# Substitutions in an antibody Fv against a HigA antidote protein

The target was a HigA family addiction module antidote protein from Chitinophagaceae.

Target sequence: MKTANDITPTHIFHPGVVLGEEIEYRKLTRRSVAKDMGISATVLSEIISGRRNITTATAIKIESALGINALFFLNMQVRYEYYKAKEQMKKTAA

Starting Fv, numbered sequentially along each chain: VH: EVQLLESGGGLVRPGGSLRLSCAASEFTLSKYPMVWVRQAPGKGLEWVSAIIKPSGRIYYADSVKSRFTISRDNSKNTLYLQMNSLRAEDTAVYYCARDYGAGDPDKQLWGRGTLVTVSS VL: QSVLTQPPSVSAAPGQKVAVSCSGSSSNIGKYIVSWYQQLPGTAPKLLIYDNSKRPSGIPDRFSGSKSGTSATLGITGLQTGDEADYYCGTYESSLNARVFGGGTRLTVL

This is the structural model for those sequences.
């Protein structure tokens, strides 16, 4: 039975992938972005690779560094976690 | 071969509309940042618009904002530029380009361009 | 008027060298990676230099790039008549939230 929210997007990316592509398009280095965000280059690399989630504090730091609304990344993080969790629930129920 | 082919250019009166198409061959267009760059006759290059993968974030130059719309149709592997309220200063060759990513400069690719002439 | 200033033209004899300057500010070259593009007559541009100083495959090492402060320089040595082209620097501009090109430099090999 479908709910109003059963339509799943074809592909869901971790918001860090989007951040990485944005940095490249703007012709920034990861090192300079990490410096502007006040985080280590390692933490930024973990976010971009999808190994670390974007928290509210991190999203605000991204907004300060790149001028992209923090809610953009937070909404994407929530959507990623939601669909990832639904996929995992399907595997466990099977 | 891996290529981009623009079409849809032509002569149009001021205030008119055109839609440019950019067909991609032998690669998946939606996996790359895609851009439109224009060049007025005898003039330099100008970034016009971009659509950034994977989020599909869109950029416009201030000179075309609200008049031009970039889009892509993944089922046709085609990038579009809808141009409305055209002005004489929009006269240019319009290039479609696949932009490069970090560590992969050899992925940059340009089409041959299509001429748009806006005149009365 | 580009926020990146390039000389309109430069020239030198075959076998010589030239430098093409690109002057900007802290809101562009001073913050962002610079690229250089070559546009041969009647053709689309192509990437010549990326990441300030690196060359894509197939670009000979007589082409070089550098950046210092708010300026970037394209160097070309061993000039050939086939190097006659327009050359553009490109980067991002914070105040425009957009990528920008320099005004372009026409190289003539005399």

Nothing here was measured: all structures and outcomes came from computational prediction.

## Heavy D99A

The heavy D99A mutant was predicted to be a worse binder than the baseline, at this point the starting Fv. In CDR-H3, the aspartate had formed a salt bridge with target K27, whereas alanine made no consistent contact. Light S35 and Y92 picked up contacts with that lysine, but apparently could not make up for the lost charge pair.

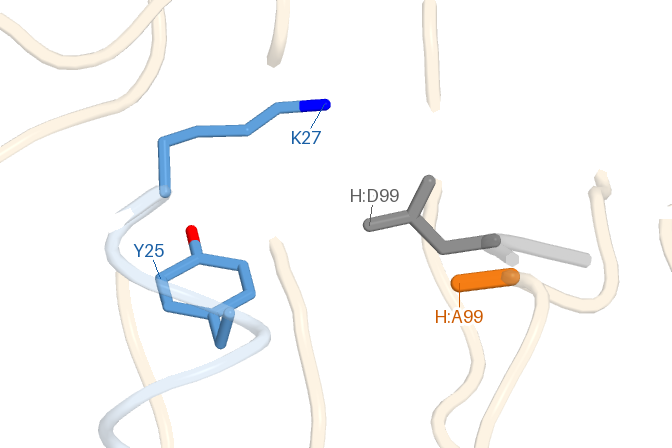
Heavy D99A near target Y25 and K27, with the old side chain in gray, the new one in orange and target residues in blue. The close-ups each come from a single predicted structure, whose polar contacts are dashed; the description keeps to bonds found in a majority of the models.

## Light R99M

Light R99M performed on par with the baseline in the prediction and was not kept. The CDR-L3 arginine had rested against target Y25, close to the positive charge of target K27. Methionine only grazed the tyrosine, so lost packing may have offset any relief from repulsion. Elsewhere, heavy K53 gained a salt bridge with target E24.

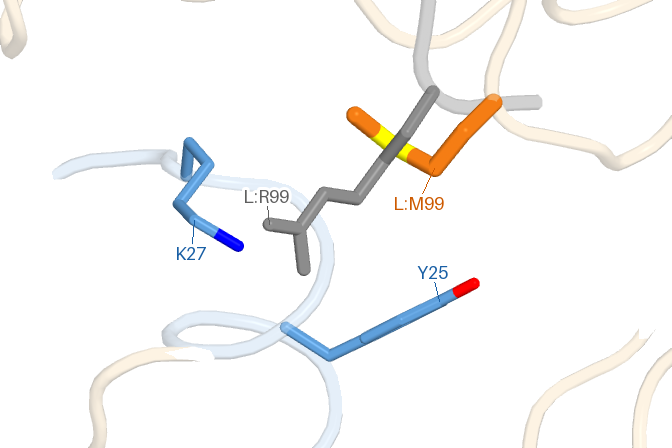
Light R99M beside target Y25 and K27.

## Heavy R57G

Carrying heavy R57G, the Fv formed a modelled interaction that matched the baseline's, and arginine stayed. Glycine gave up this CDR-H2 residue's salt bridge with target E22 and its packing against target I68 and F72. It also removed a positive charge near target R26, which may explain why the loss was tolerated.

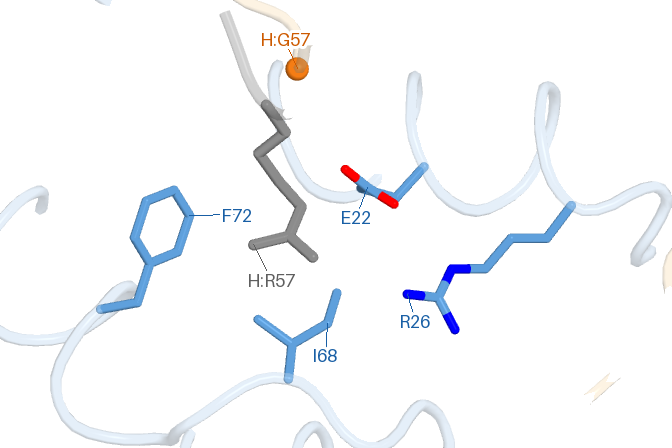
Heavy R57G with target E22, R26, I68 and F72.

## Heavy I52P/Y59I

For heavy I52P/Y59I, the computed verdict was unfavorable, and the mutant could not be placed reliably on the target. Both original CDR-H2 residues had packed against target Y25, with heavy Y59 also hydrogen bonding to target E22 and R26. Proline could have distorted the loop, and isoleucine lacked the hydroxyl, but their effects were not separated.

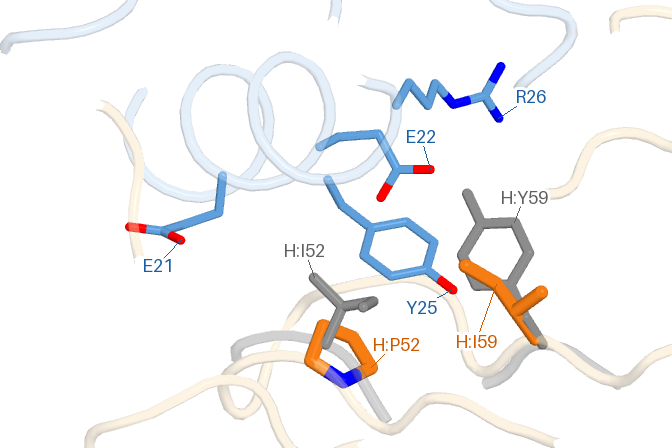
Heavy I52P/Y59I laid onto the earlier design's pose, with target E21, E22, Y25 and R26.

## Heavy R57F/light R99N

The heavy R57F/light R99N mutant was a worse predicted binder than the baseline, with no dependable binding geometry. It replaced the arginines that had contacted target E22 and Y25, respectively. Each had been replaceable alone, so the cost may have come from these particular side chains or from losing both together.

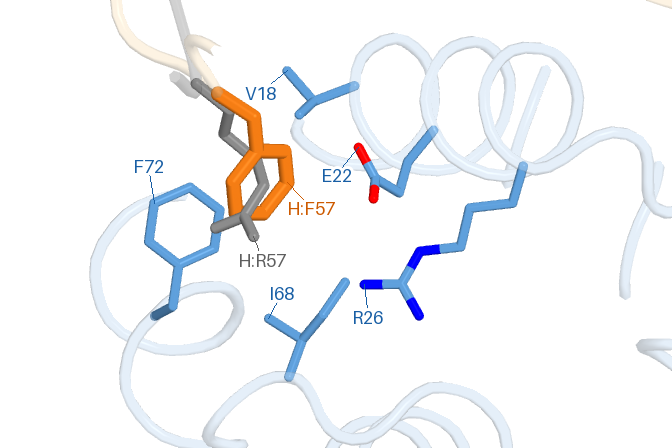
Heavy R57F among target V18, E22, R26, I68 and F72.

## Heavy P54R

Heavy P54R outperformed the baseline in the model and was carried forward. The CDR-H2 proline had lain against target F13, V17 and E21. Arginine preserved the first two contacts and added a salt bridge and a backbone hydrogen bond with E21. These polar interactions plausibly explained the gain, even though heavy R57 lost contact with target F72.

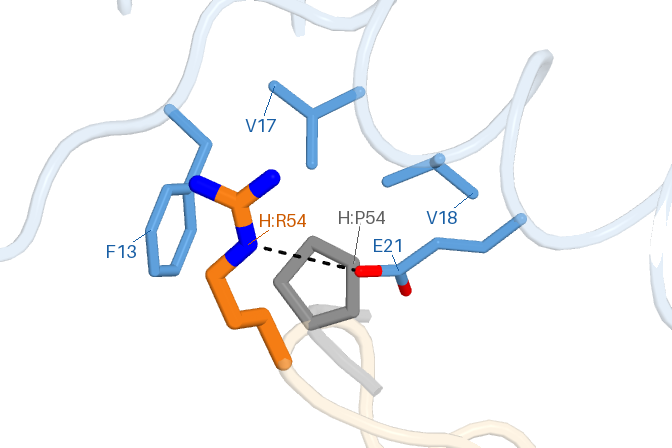
Heavy P54R with target F13, V17, V18 and E21.

## Heavy K53R

With heavy K53R, the predicted interaction was about as strong as the new baseline's, so lysine stayed. This CDR-H2 residue already touched target E21 and paired with target E24. Arginine formed salt bridges with both glutamates, perhaps adding little because heavy R54 already paired with the first.

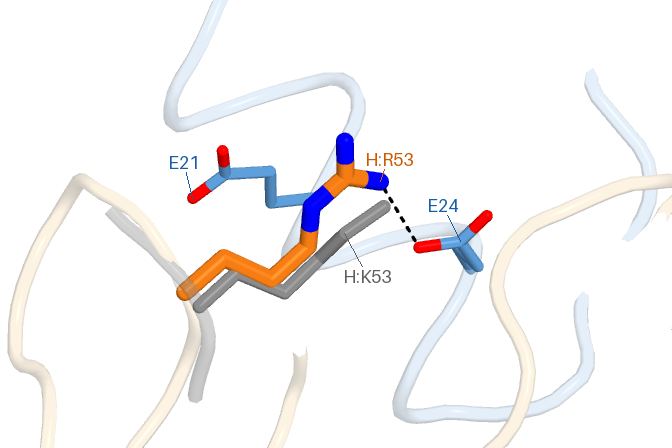
Heavy K53R beside target E21 and E24.

## Light Y92R

The predicted verdict on light Y92R was strongly unfavorable. The CDR-L3 tyrosine had leaned against target R26, and the mutant had no well-defined position on the target. Exchanging an aromatic ring for a positive charge beside that arginine probably introduced repulsion.

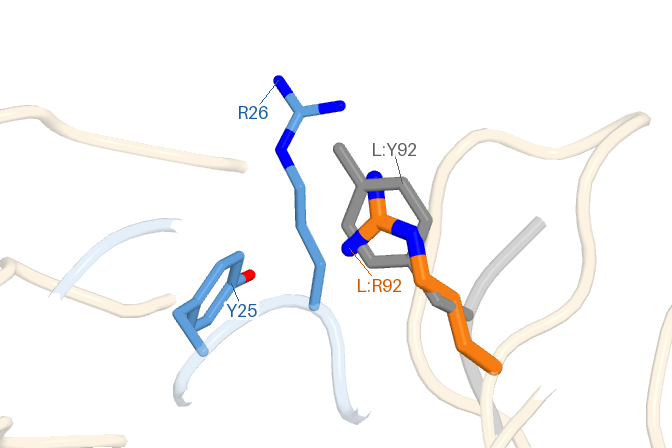
Light Y92R next to target Y25 and R26.

## Heavy R54H/light Y32E

Heavy R54H/light Y32E was expected to bind less well than the baseline. Histidine hydrogen bonded to target E21 but lost the salt bridge and the contact with target V17. In CDR-L1, the tyrosine had covered target R26, K27 and L28, while glutamate only brushed R26 and L28. Either substitution could have been responsible.

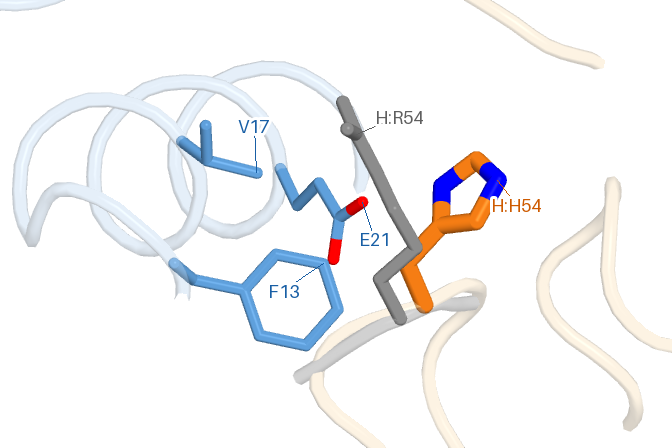
Heavy R54H with target F13, V17 and E21.

## Heavy A50D/R57K

Heavy A50D/R57K performed far worse than the baseline in the prediction, and the Fv shifted on the target. The CDR-H2 alanine had sat against target Y25; aspartate kept that contact and added a hydrogen bond, while lysine scarcely reached target E22. Since heavy R57G had been tolerated, burying a charge at heavy 50 seemed the likelier cause, though it was never tested alone.

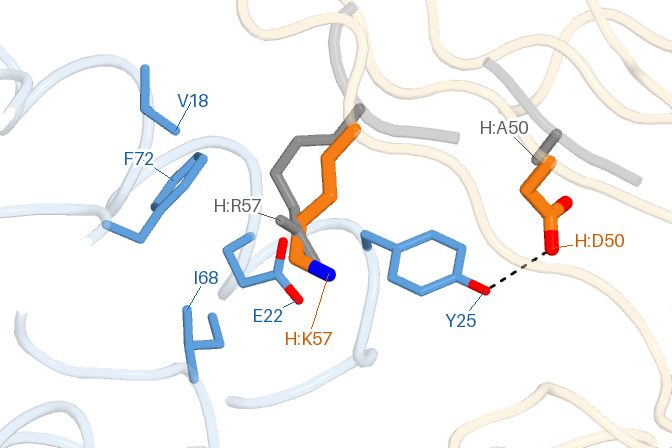
Heavy A50D/R57K with target V18, E22, Y25, I68 and F72.

## Heavy D99Y/light Y92K

Carrying heavy D99Y/light Y92K, the Fv had a much weaker predicted interaction than the baseline and no trustworthy placement. Heavy D99 only skimmed target K27 in this baseline, but tyrosine removed its complementary charge and added bulk. Lysine put a positive charge at the position facing target R26, echoing light Y92R. Both may have contributed.

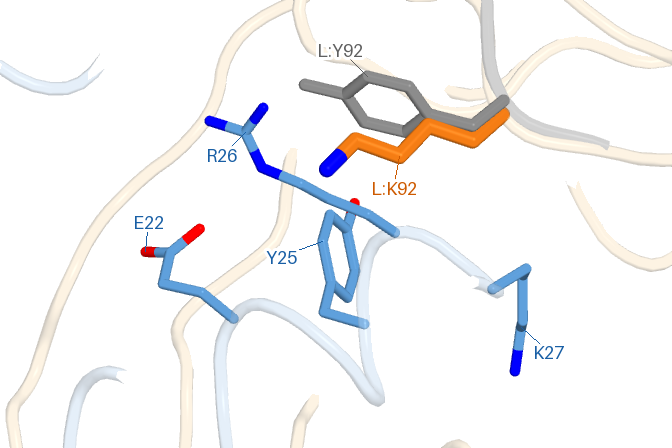
Light Y92K laid onto the earlier design's pose, with target E22, Y25, R26 and K27.

## Light Y92Q/R99W

For light Y92Q/R99W, the computed verdict was neutral, and neither substitution was kept. Glutamine made only glancing contact with target Y25 and R26, while tryptophan packed against target K27 without the arginine's like charge. The ring at light 92 thus seemed replaceable by an uncharged residue, although tryptophan may have compensated for its loss.

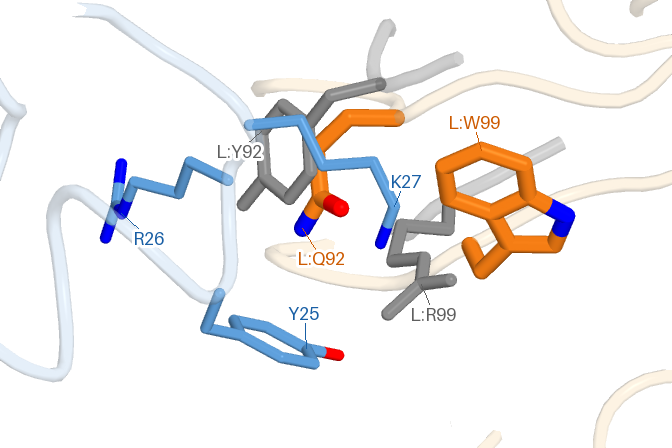
Light Y92Q/R99W beside target Y25, R26 and K27.

## Light Y32W

Light Y32W was predicted to be as good a binder as the baseline and was not adopted. The larger ring stayed on target L28 but traded target R26 and K27 for S32 and V33. Neighboring light I33 lost its backbone hydrogen bond to target K27, while light R99 gained a bond to the target Y25 backbone. Gains and losses apparently balanced.

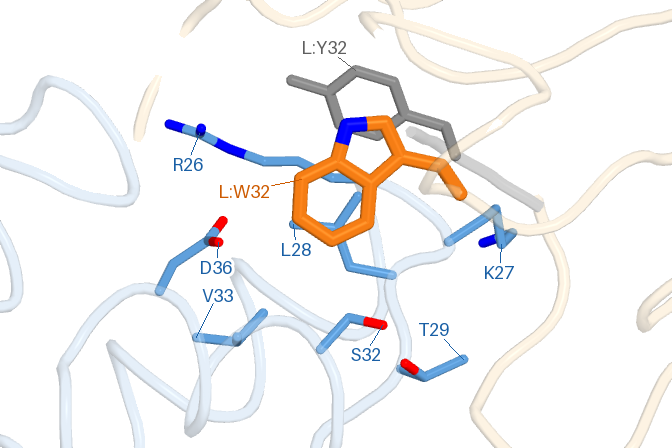
Light Y32W with target R26, K27, L28, S32 and V33.

## Heavy I52L

Heavy I52L performed better than the baseline in the model and was carried forward alongside heavy P54R. Both isomers packed against target E21 and Y25. Meanwhile, heavy R54 lost its salt bridge with target E21, and light Y32 lost contact with target K27. Leucine's branching may have fitted better, but the contacts did not explain the gain.

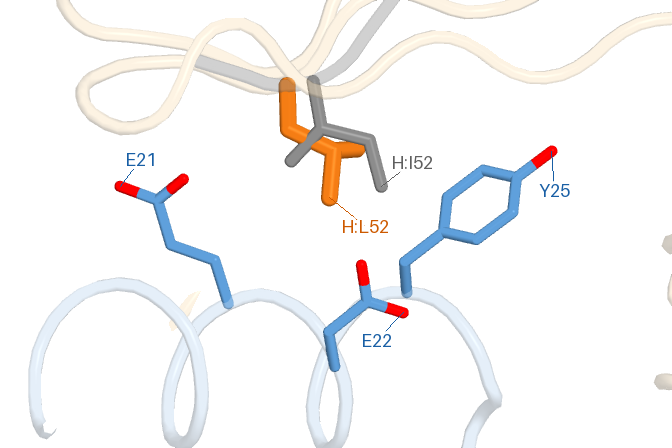
Heavy I52L near target E21, E22 and Y25.

## Heavy Y59F/light Y32L

With heavy Y59F/light Y32L, the modelled interaction was weaker than the baseline's. Phenylalanine still lay against target Y25 but, lacking the hydroxyl, lost the hydrogen bond to target E22, along with the packing there. Leucine retained target L28 but no longer reached target R26. The paired change left the cost of each loss unresolved.

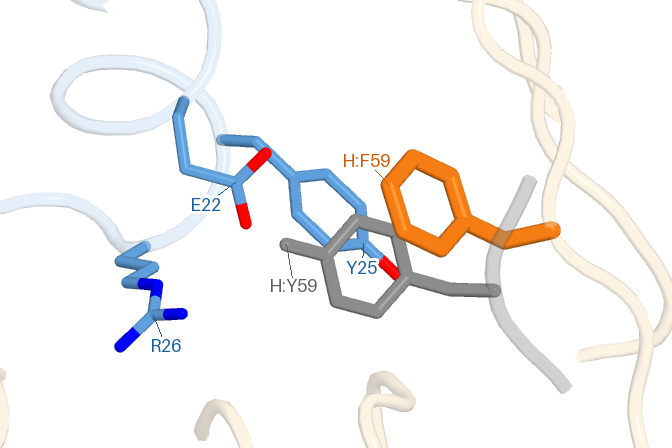
Heavy Y59F with target E22, Y25 and R26.

## Light I33Y/S94K

The predicted verdict on light I33Y/S94K was favorable, and both substitutions were kept. In CDR-L1, tyrosine preserved isoleucine's backbone-to-backbone hydrogen bond with target K27 and its packing against target K27 and T29. Light 94, in CDR-L3, made no lasting contact as either residue. Elsewhere, light K31 gained a salt bridge with target D36, light R99 bonded to the target Y25 backbone, and heavy L52 reached target E22. The benefit may therefore have been indirect, and could not be assigned to either substitution.

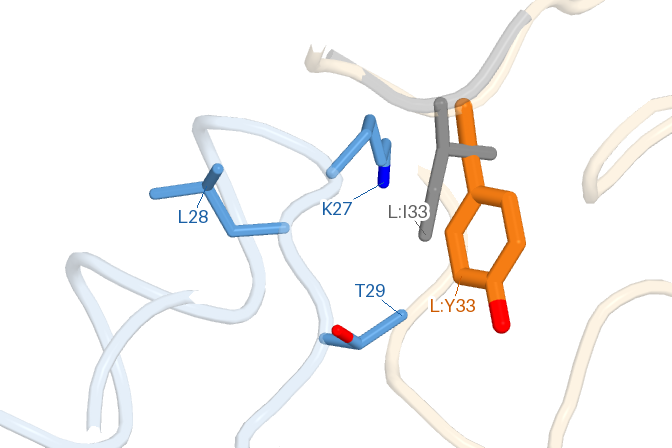
Light I33Y beside target K27, L28 and T29.

## What the predictions favored

The best design combined heavy I52L/P54R with light I33Y/S94K. It was predicted to bind far better than the starting Fv, with a confidently modelled interface.

Final sequence: VH: EVQLLESGGGLVRPGGSLRLSCAASEFTLSKYPMVWVRQAPGKGLEWVSAILKRSGRIYYADSVKSRFTISRDNSKNTLYLQMNSLRAEDTAVYYCARDYGAGDPDKQLWGRGTLVTVSS VL: QSVLTQPPSVSAAPGQKVAVSCSGSSSNIGKYYVSWYQQLPGTAPKLLIYDNSKRPSGIPDRFSGSKSGTSATLGITGLQTGDEADYYCGTYEKSLNARVFGGGTRLTVL

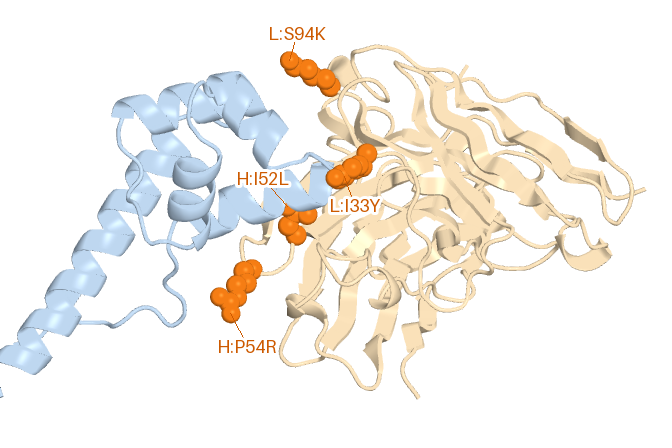
The whole final complex, with the target in pale blue, the binder in pale orange and side chains that differ from the start as orange spheres.

The predictions favored a binder wrapped around target E21 through T29. On the acidic side, that meant basic residues at heavy 53 and 54 near target E24 and E21, although heavy R54 ultimately retained its backbone hydrogen bond without the salt bridge. Around target Y25, they favored small, nonpolar heavy A50, leucine at heavy 52, and tyrosine at heavy 59, whose hydroxyl could reach target E22 and R26.

On the basic side, they favored acidic heavy D99 opposite target K27, an uncharged residue at light 92, and aromatic residues at light 32 and 33 along target R26 through T29, though the support for those rings came largely from paired substitutions. Heavy 57 and light 99 each tolerated a single replacement. The changes to avoid were a positive charge at light 92, removal of the acid at heavy 99 and, less certainly, a charge at heavy 50 or proline at heavy 52.